The target is the phage head closure protein from Sphingomonas.

Target sequence: MPLRPGDLRQRVTIQEVSETLNAGGGKTKAWNDVATVWAQVTPSSGGEAFAQGVARNTQFYKVLIRYRAGVTPRNRMVWNGQPLNIRTCSDPDGTREALQMMAESGSPEPA

Starting nanobody, numbered sequentially along the chain: EVQLVESGGGLVQAGGSLRLSCAASGRTSNIGIMGWFRQAPGKERTFVARIDWYNGRTYYADSVKGRFTISRDNAKNTVYLQMNSLKPEDTAIYYCAALDLSNFVKPKNYWGQGTQVTVSS

Predicted starting complex, target first:
């Protein structure tokens, strides 16, 4: 999907999780910054029933960035200090120009 | 258009089990989330469970954690709700729901017609 001039006006930081074993044999998760990129962040007006079931005061967002390999729903983003949990990612037309994501804010996701 | 058809509801004694199925048909290629909601008589419809399509991650209402399991069939557009240790409080119409992400700004919800689950004491 071609990106129009001025489409990307927000900054988001893409994060990845690393896991290490703790002394009890369980796993500890940490979020590490991968990159900070320009994005379009647009609130979605739908899906609220699914979001409310996860946590109170959640919101779905469409997040659009220039295409970037390696971003999956195992990643998350930070926008204005707020975690956005990636629920889906797609290259909407397969041209590797844009990456479009549905993200969910306010979820108390374990890291 | 997406159609959702639930099955598997019925009458069961407390402590028993039921497995609900929801088959999705039509233009299903952009469904990103599927899940289950329920509505008890005189109450609002409430969330039960969901599964995120691309990463398989599942979420449950606190009232059903440890007793209910949502799953999907990778070869079919079908989700299941395995309901164990059923309680009379679980009595409700259970609705399947899907979130179509063809438009991420205005994603569309689809709902099934519901299937009755009645748990007798």
């Amino acid at each position: 999907m071609p990106l129009r001039p001025g489409d990307l006006r927000q900054r988001v930081t893409i994060q990845e999780v690393s896991e290490t074993l703790n002394a009890g044999g369980g796993k500890t998760k940490a979020w590490n910054d991968v990159a900070t990129v320009w994005a379009q962040v647009t609130p979605s007006s739908g899906g609220e029933a699914f979001a409310q079931g996860v946590a109170r005061n959640t919101q779905f967002y469409k997040v659009l960035i220039r295409y970037r390999a390696g971003v999956t729903p195992r990643n998350r983003m930070v926008w204005n200090g707020q975690p956005l949990n990636i629920r889906t990612c797609s290259d909407p037309d397969g041209t590797r120009e844009a990456l479009q994501m549905m993200a969910e804010s306010g979820s108390p996701e374990p890291a | 258009e997406v159609q959702l058809v639930e099955s598997g509801g019925g009458l069961v004694q407390a402590g028993g089990s039921l497995r609900l199925s929801c088959a999705a048909s039509g233009r299903t290629s952009n469904i990103g989330i599927m899940g289950w909601f329920r509505q008890a008589p005189g109450k609002e419809r409430t969330f039960v469970a969901r599964i995120d399509w691309y990463n398989g991650r599942t979420y449950y209402a606190d009232s059903v954690k440890g007793r209910f399991t949502i799953s999907r069939d990778n070869a079919k557009n079908t989700v299941y709700l395995q309901m164990n240790s059923l309680k009379p409080e679980d009595t409700a119409i259970y609705y399947c729901a899907a979130l179509d992400l063809s438009n991420f700004v205005k994603p569309k919800n689809y709902w099934g017609q519901g299937t009755q689950v009645t748990v007798s004491s």

All structures and binding effects described here are computed rather than measured, so however plausible, they remain predictions.

## Variant 1: Phe104Arg

Phe104Arg, in the binder's CDR3, is predicted to impair binding. The original ring lies against target Lys62, Gln100, Met101 and Met102, while its backbone hydrogen-bonds to target Ser44. The variant has no reliable bound model, but losing the ring and bringing a positive charge near Lys62 are both plausible costs.

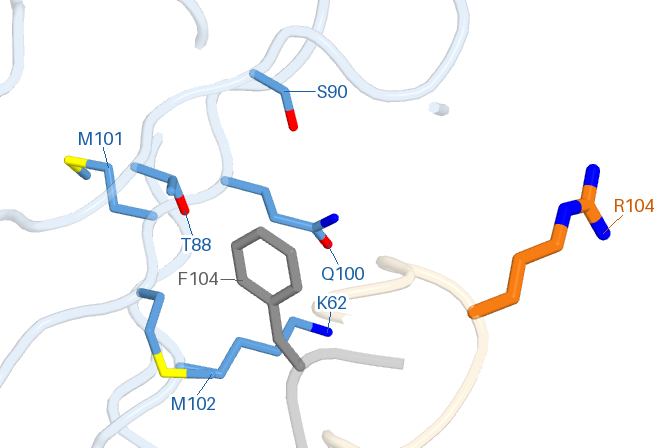
Phe104Arg is laid onto the earlier design's pose, with the old side chain gray, the new one orange and target residues, including Lys62 and Met102, blue. Here and below, any dashes link polar atoms that lie close in one sampled model; a bond that most other predictions lack is treated as absent in the text.

## Variant 2: Asn109Ile

Computed binding goes down with Asn109Ile in CDR3. The asparagine only grazes target Gly46, Gly47 and Phe50, and the isoleucine variant cannot be placed with confidence. These marginal contacts do not explain the loss.

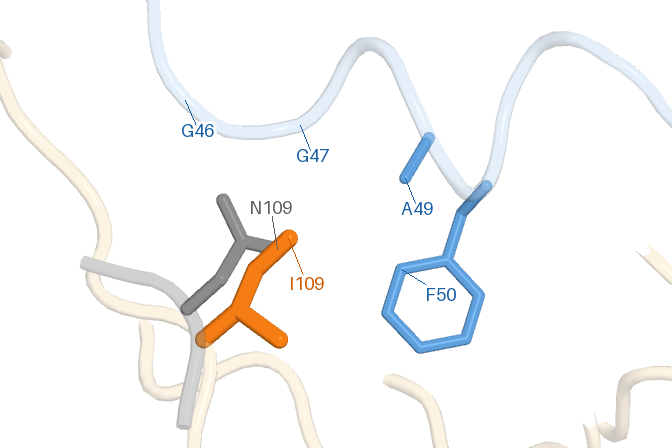
Asn109Ile is shown with target Gly46, Gly47, Ala49 and Phe50.

## Variant 3: Val105Met

With Val105Met in CDR3, predicted affinity falls. Valine rests against target Thr42 and Lys62 and shares a backbone hydrogen bond with target Ser45. The methionine's placement is uncertain, though a flexible, unbranched chain may fit this surface less well than a branched one.

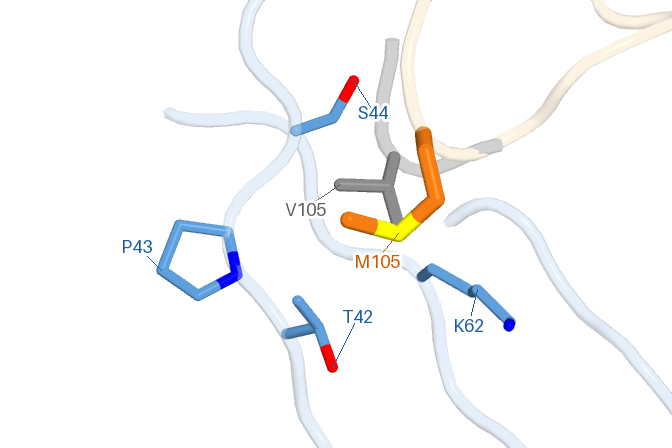
Val105Met is shown beside target Thr42, Pro43, Ser44 and Lys62.

## Variant 4: Lys106Gln

Lys106Gln, also in CDR3, lowers computed binding. The change removes a positive charge from a residue that merely brushes target Ser45. With no dependable model of the new complex, the cause is unclear.

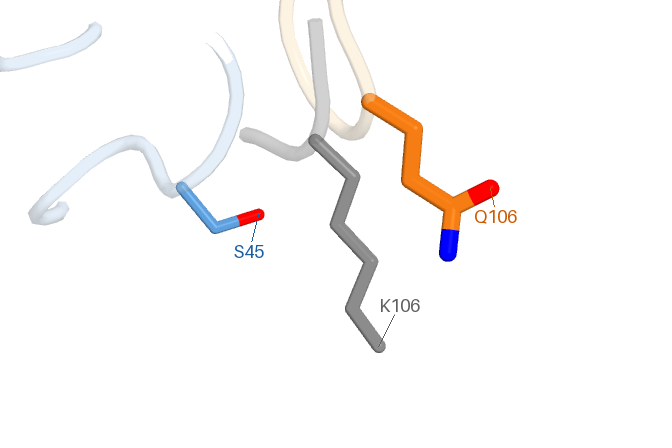
Lys106Gln appears next to target Ser45.

## Variant 5: Phe104Trp

Predicted affinity falls with Phe104Trp in CDR3. Tryptophan keeps the position aromatic, yet no convincing bound arrangement emerges. Since arginine also fares worse, the site formed by target Lys62 and Gln100 through Met102 may favor the particular size and shape of phenylalanine.

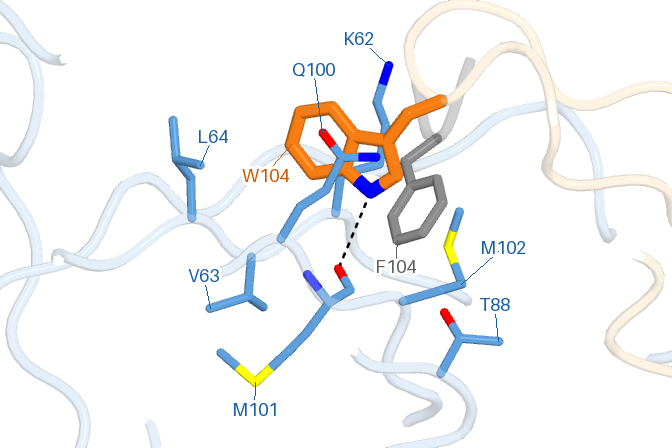
Phe104Trp is shown among target Lys62, Gln100, Met101 and Met102.

## Variant 6: Arg50Tyr

The CDR2 change Arg50Tyr is predicted to impair binding. Arginine forms a salt bridge with target Glu104, hydrogen-bonds to the backbone of target Phe50, and touches both Phe50 and Val54. The variant's binding mode is unresolved, but tyrosine cannot supply the salt bridge, which may outweigh any relief of repulsion from target Arg87.

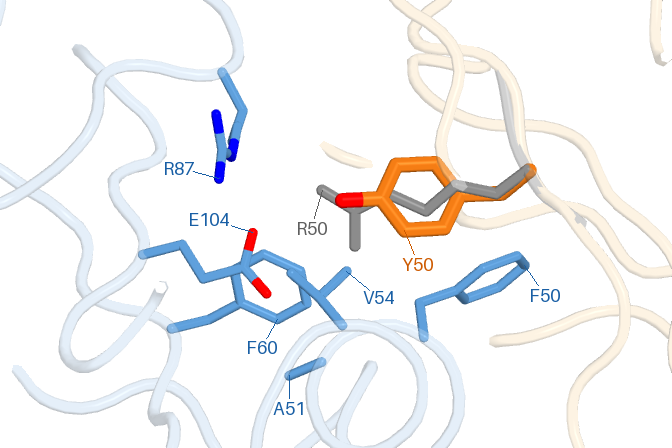
Arg50Tyr is laid onto the earlier design's pose near target Phe50, Val54, Arg87 and Glu104.

## Variant 7: Asp52Glu

Asp52Glu in CDR2 sends computed binding down, so the starting sequence remains the best design so far. Aspartate sits against target Arg87. Glutamate keeps the charge and adds a methylene, which suggests that extra length is unwelcome, although the variant's structure is too uncertain to confirm this.

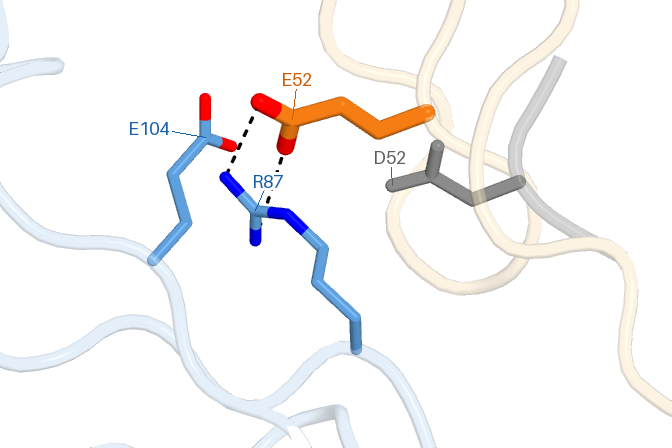
Asp52Glu is shown with target Arg87 and Glu104.

## Variant 8: Pro107Leu

Pro107Leu in CDR3 is predicted to improve binding and is carried forward. Leucine keeps proline's contacts with target Ser44, Gly46 and Met102, reaches target Phe60, and adds a backbone hydrogen bond with target Ser45. Unlike proline, it has a backbone NH to donate. The new bond and added nonpolar contact probably outweigh the contact lost between binder Val105 and target Lys62.

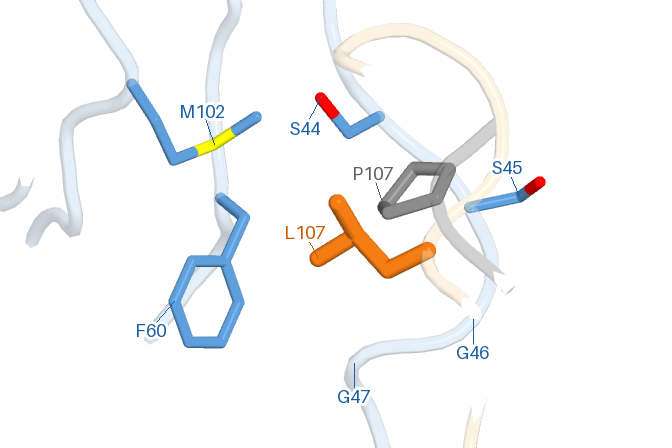
Pro107Leu is shown with target Ser44, Ser45, Gly46, Phe60 and Met102.

## Variant 9: Leu99Ile

Leu99Ile in CDR3 leaves predicted affinity about level and is not kept. Leucine touches target Gly47, Phe50 and Phe60, whereas isoleucine retains only Phe50. Hydrogen bonds from binder Arg50 to the target Phe50 backbone and from binder Tyr59 to target Glu109 also disappear. These losses carry no clear cost, perhaps because a sizeable nonpolar group still covers Phe50.

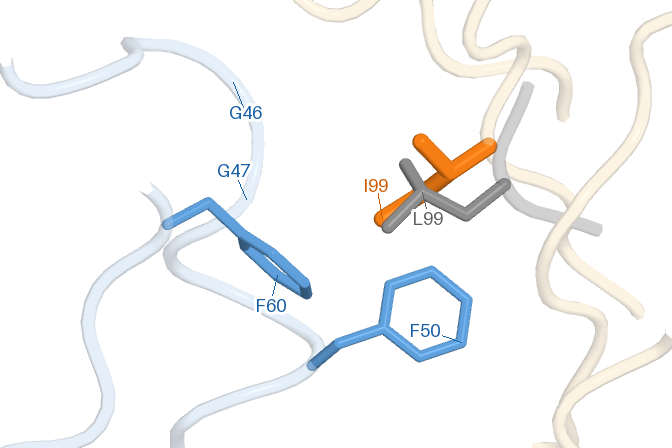
Leu99Ile appears beside target Gly46, Gly47, Phe50 and Phe60.

## Variant 10: Arg50His

Computed binding goes down with Arg50His in CDR2. Histidine still touches target Phe50 but loses the hydrogen bond to its backbone and the salt bridge with target Glu104. Elsewhere, binder Asp52 and Val105 gain contacts while Tyr59 and Leu99 lose some. Together with the tyrosine result, this points to the value of a long, positive side chain that reaches Glu104.

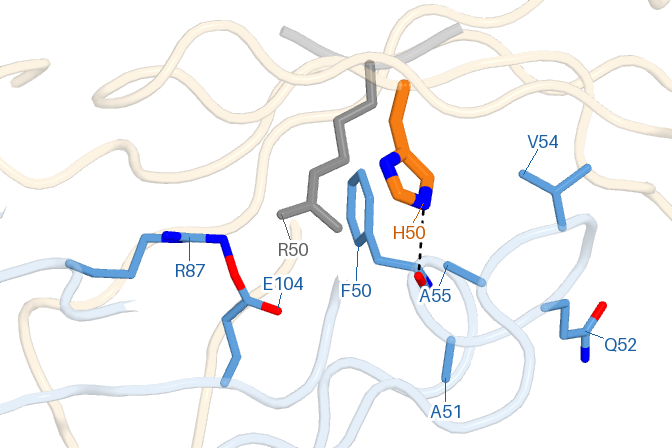
Arg50His is shown with target Phe50, Val54, Arg87 and Glu104.

## Variant 11: Ala97Tyr

Ala97Tyr, at the base of CDR3, lowers predicted affinity. Tyrosine keeps alanine's contact with target Phe50 and adds target Ala49, and binder Phe47 also gains contacts. However, binder Arg50 loses its hydrogen bond to Phe50, while binder Tyr59 trades target Val54 for Pro108 and loses its bond to Glu109. The bulky ring may shift the surrounding interface into a poorer fit.

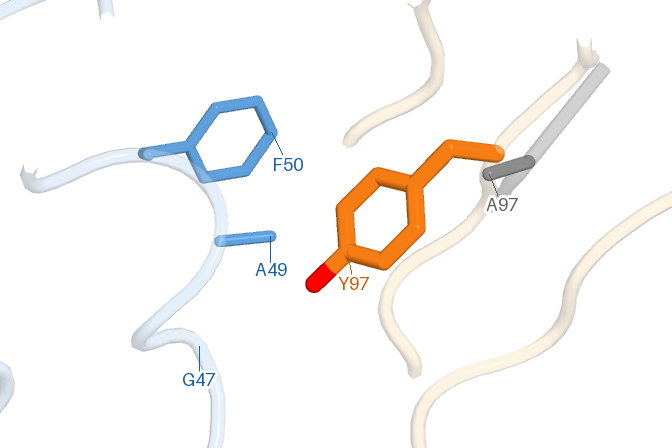
Ala97Tyr is shown near target Gly47, Ala49 and Phe50.

## Variant 12: Leu99Ser

Leu99Ser in CDR3 is predicted to impair binding. Serine keeps the contact with target Phe50 but loses Gly47 and Phe60, and binder Leu107 parts from target Ser44. Isoleucine gives up the same direct contacts without a clear penalty, so the likelier cause is serine's small size and polarity beside an aromatic surface.

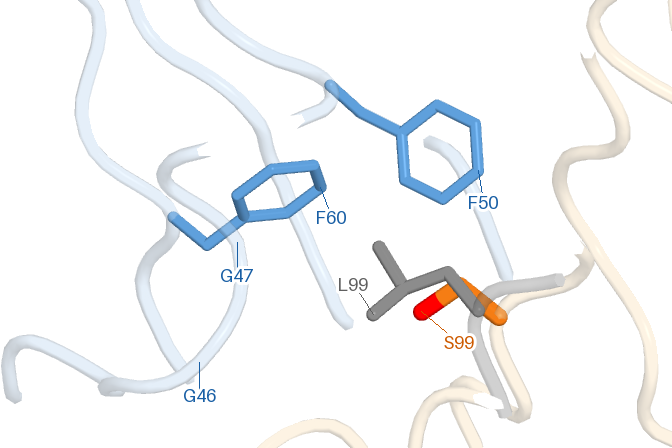
Leu99Ser appears with target Gly46, Gly47, Phe50 and Phe60.

## Variant 13: Val105Leu

Predicted affinity rises with Val105Leu in CDR3, which joins Pro107Leu in the best design so far. In the Leu107 background, valine retains only its backbone hydrogen bond with target Ser45. Leucine keeps that bond and restores contact with target Thr42 and Lys62. Its longer reach probably helps, but shape may matter too, since methionine fares poorly in the starting background.

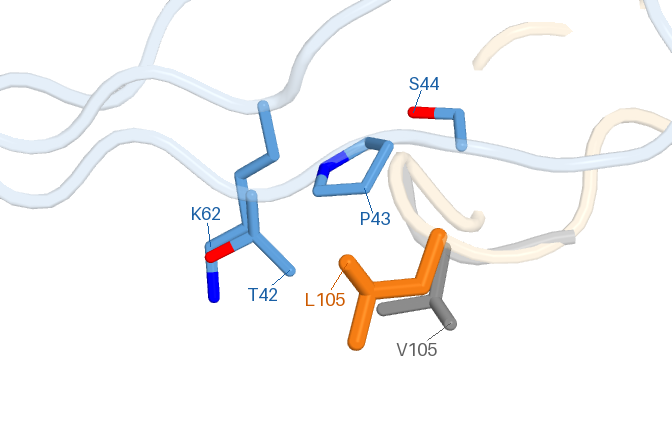
Val105Leu is shown beside target Thr42, Pro43, Ser44 and Lys62.

## Variant 14: Arg57Phe

With Arg57Phe in CDR2, computed binding is essentially unchanged, and arginine stays. Arginine makes a salt bridge with target Glu109 and a hydrogen bond to the backbone of target Pro110, whereas phenylalanine simply lies against both. Binder Tyr59 loses its bond to Glu109, but binder Asp52 no longer sits near that like charge. The gains and losses appear to cancel.

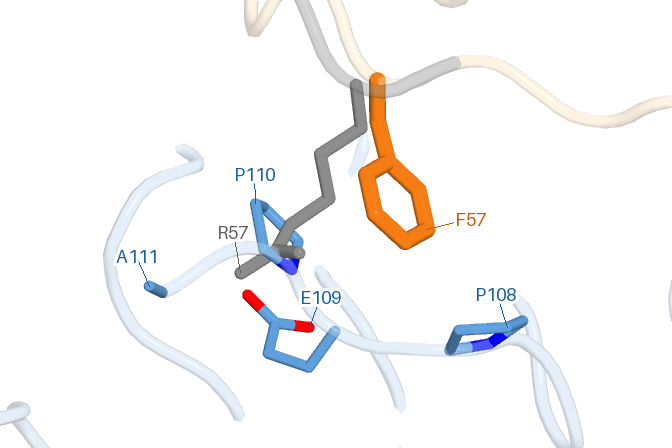
Arg57Phe is shown with target Pro108, Glu109, Pro110 and Ala111.

## Variant 15: Leu101Phe

Computed binding goes up with Leu101Phe in CDR3, and the change is kept. Phenylalanine preserves leucine's contacts with target Thr88 and Met102 and extends to target Phe60 and Arg87. A broad, flat ring likely covers this patch more fully, and can lie against both aromatic and arginine side chains.

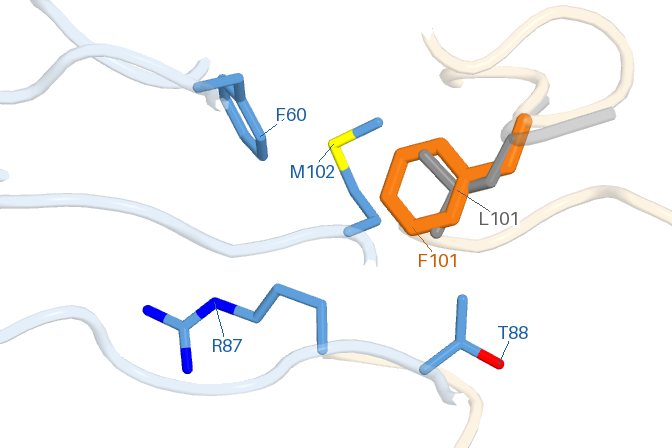
Leu101Phe appears among target Phe60, Arg87, Thr88 and Met102.

## Variant 16: Asp52Pro

Asp52Pro in CDR2 is predicted to improve binding and is retained. In the preceding design, aspartate forms a salt bridge with target Arg87 but lies close to the negative target residues Glu104 and Glu109. Proline makes only glancing contact with Arg87. Binder Asn55 now meets target Pro73 and Arg74, while binder Arg57 exchanges its Glu109 salt bridge and Pro110 hydrogen bond for a bond from its own backbone to Glu109. Relief of repulsion, which glutamate would not offer, may explain the gain, as may a reshaped loop.

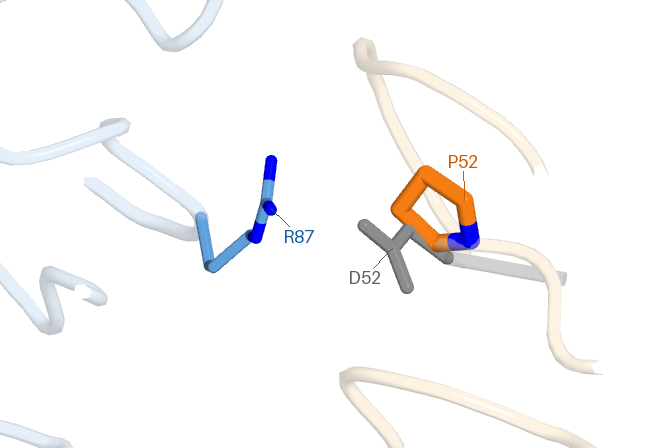
Asp52Pro is shown next to target Arg87.

## The resulting design

The best design overall carries Asp52Pro/Leu101Phe/Val105Leu/Pro107Leu. Its computed binding is far better than that of the starting nanobody, and its interface is modelled with confidence.

Final sequence: EVQLVESGGGLVQAGGSLRLSCAASGRTSNIGIMGWFRQAPGKERTFVARIPWYNGRTYYADSVKGRFTISRDNAKNTVYLQMNSLKPEDTAIYYCAALDFSNFLKLKNYWGQGTQVTVSS

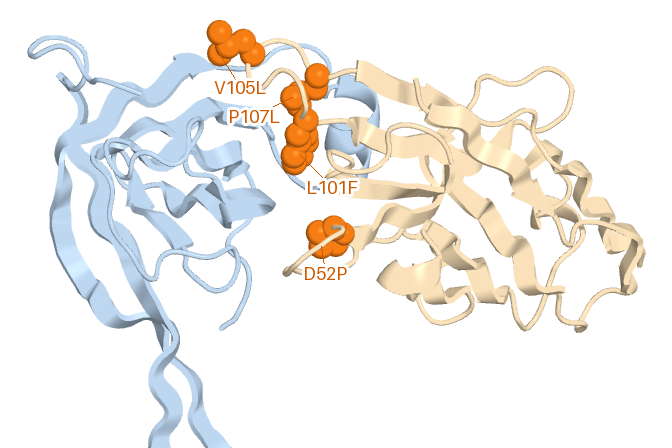
The whole final complex is shown with the target pale blue, the binder pale orange and the side chains that differ from the start as orange spheres.

## What the target wants from a binder

The predictions favor a nonpolar CDR3 fitted to the target's strands around Phe60, Lys62 and Met102. This means phenylalanine at binder positions 101 and 104 and leucine at 105 and 107, with the backbone free to hydrogen-bond to target Ser44 and Ser45. Target Phe50 is surrounded by binder Ile33, Phe37, Arg50, Ala97 and Leu99, of which the first two are untested. Position 97 does better with alanine than tyrosine, and position 99 accepts leucine or isoleucine.

In CDR2, the models favor arginine at binder position 50, paired with target Glu104, and proline over an acidic residue at 52. Position 57 tolerates either arginine or phenylalanine, so not every salt bridge needs preserving.

The predictions argue against arginine or tryptophan at binder position 104, methionine at 105, serine at 99, and tyrosine or histidine at 50. Binder Lys106 and Asn109 are also best retained on present evidence, despite their sparse contacts. Extra bulk appears to help where it extends a nonpolar fit, as at 101, 105 and 107, and to hurt where it unsettles the neighboring interface, as at 97.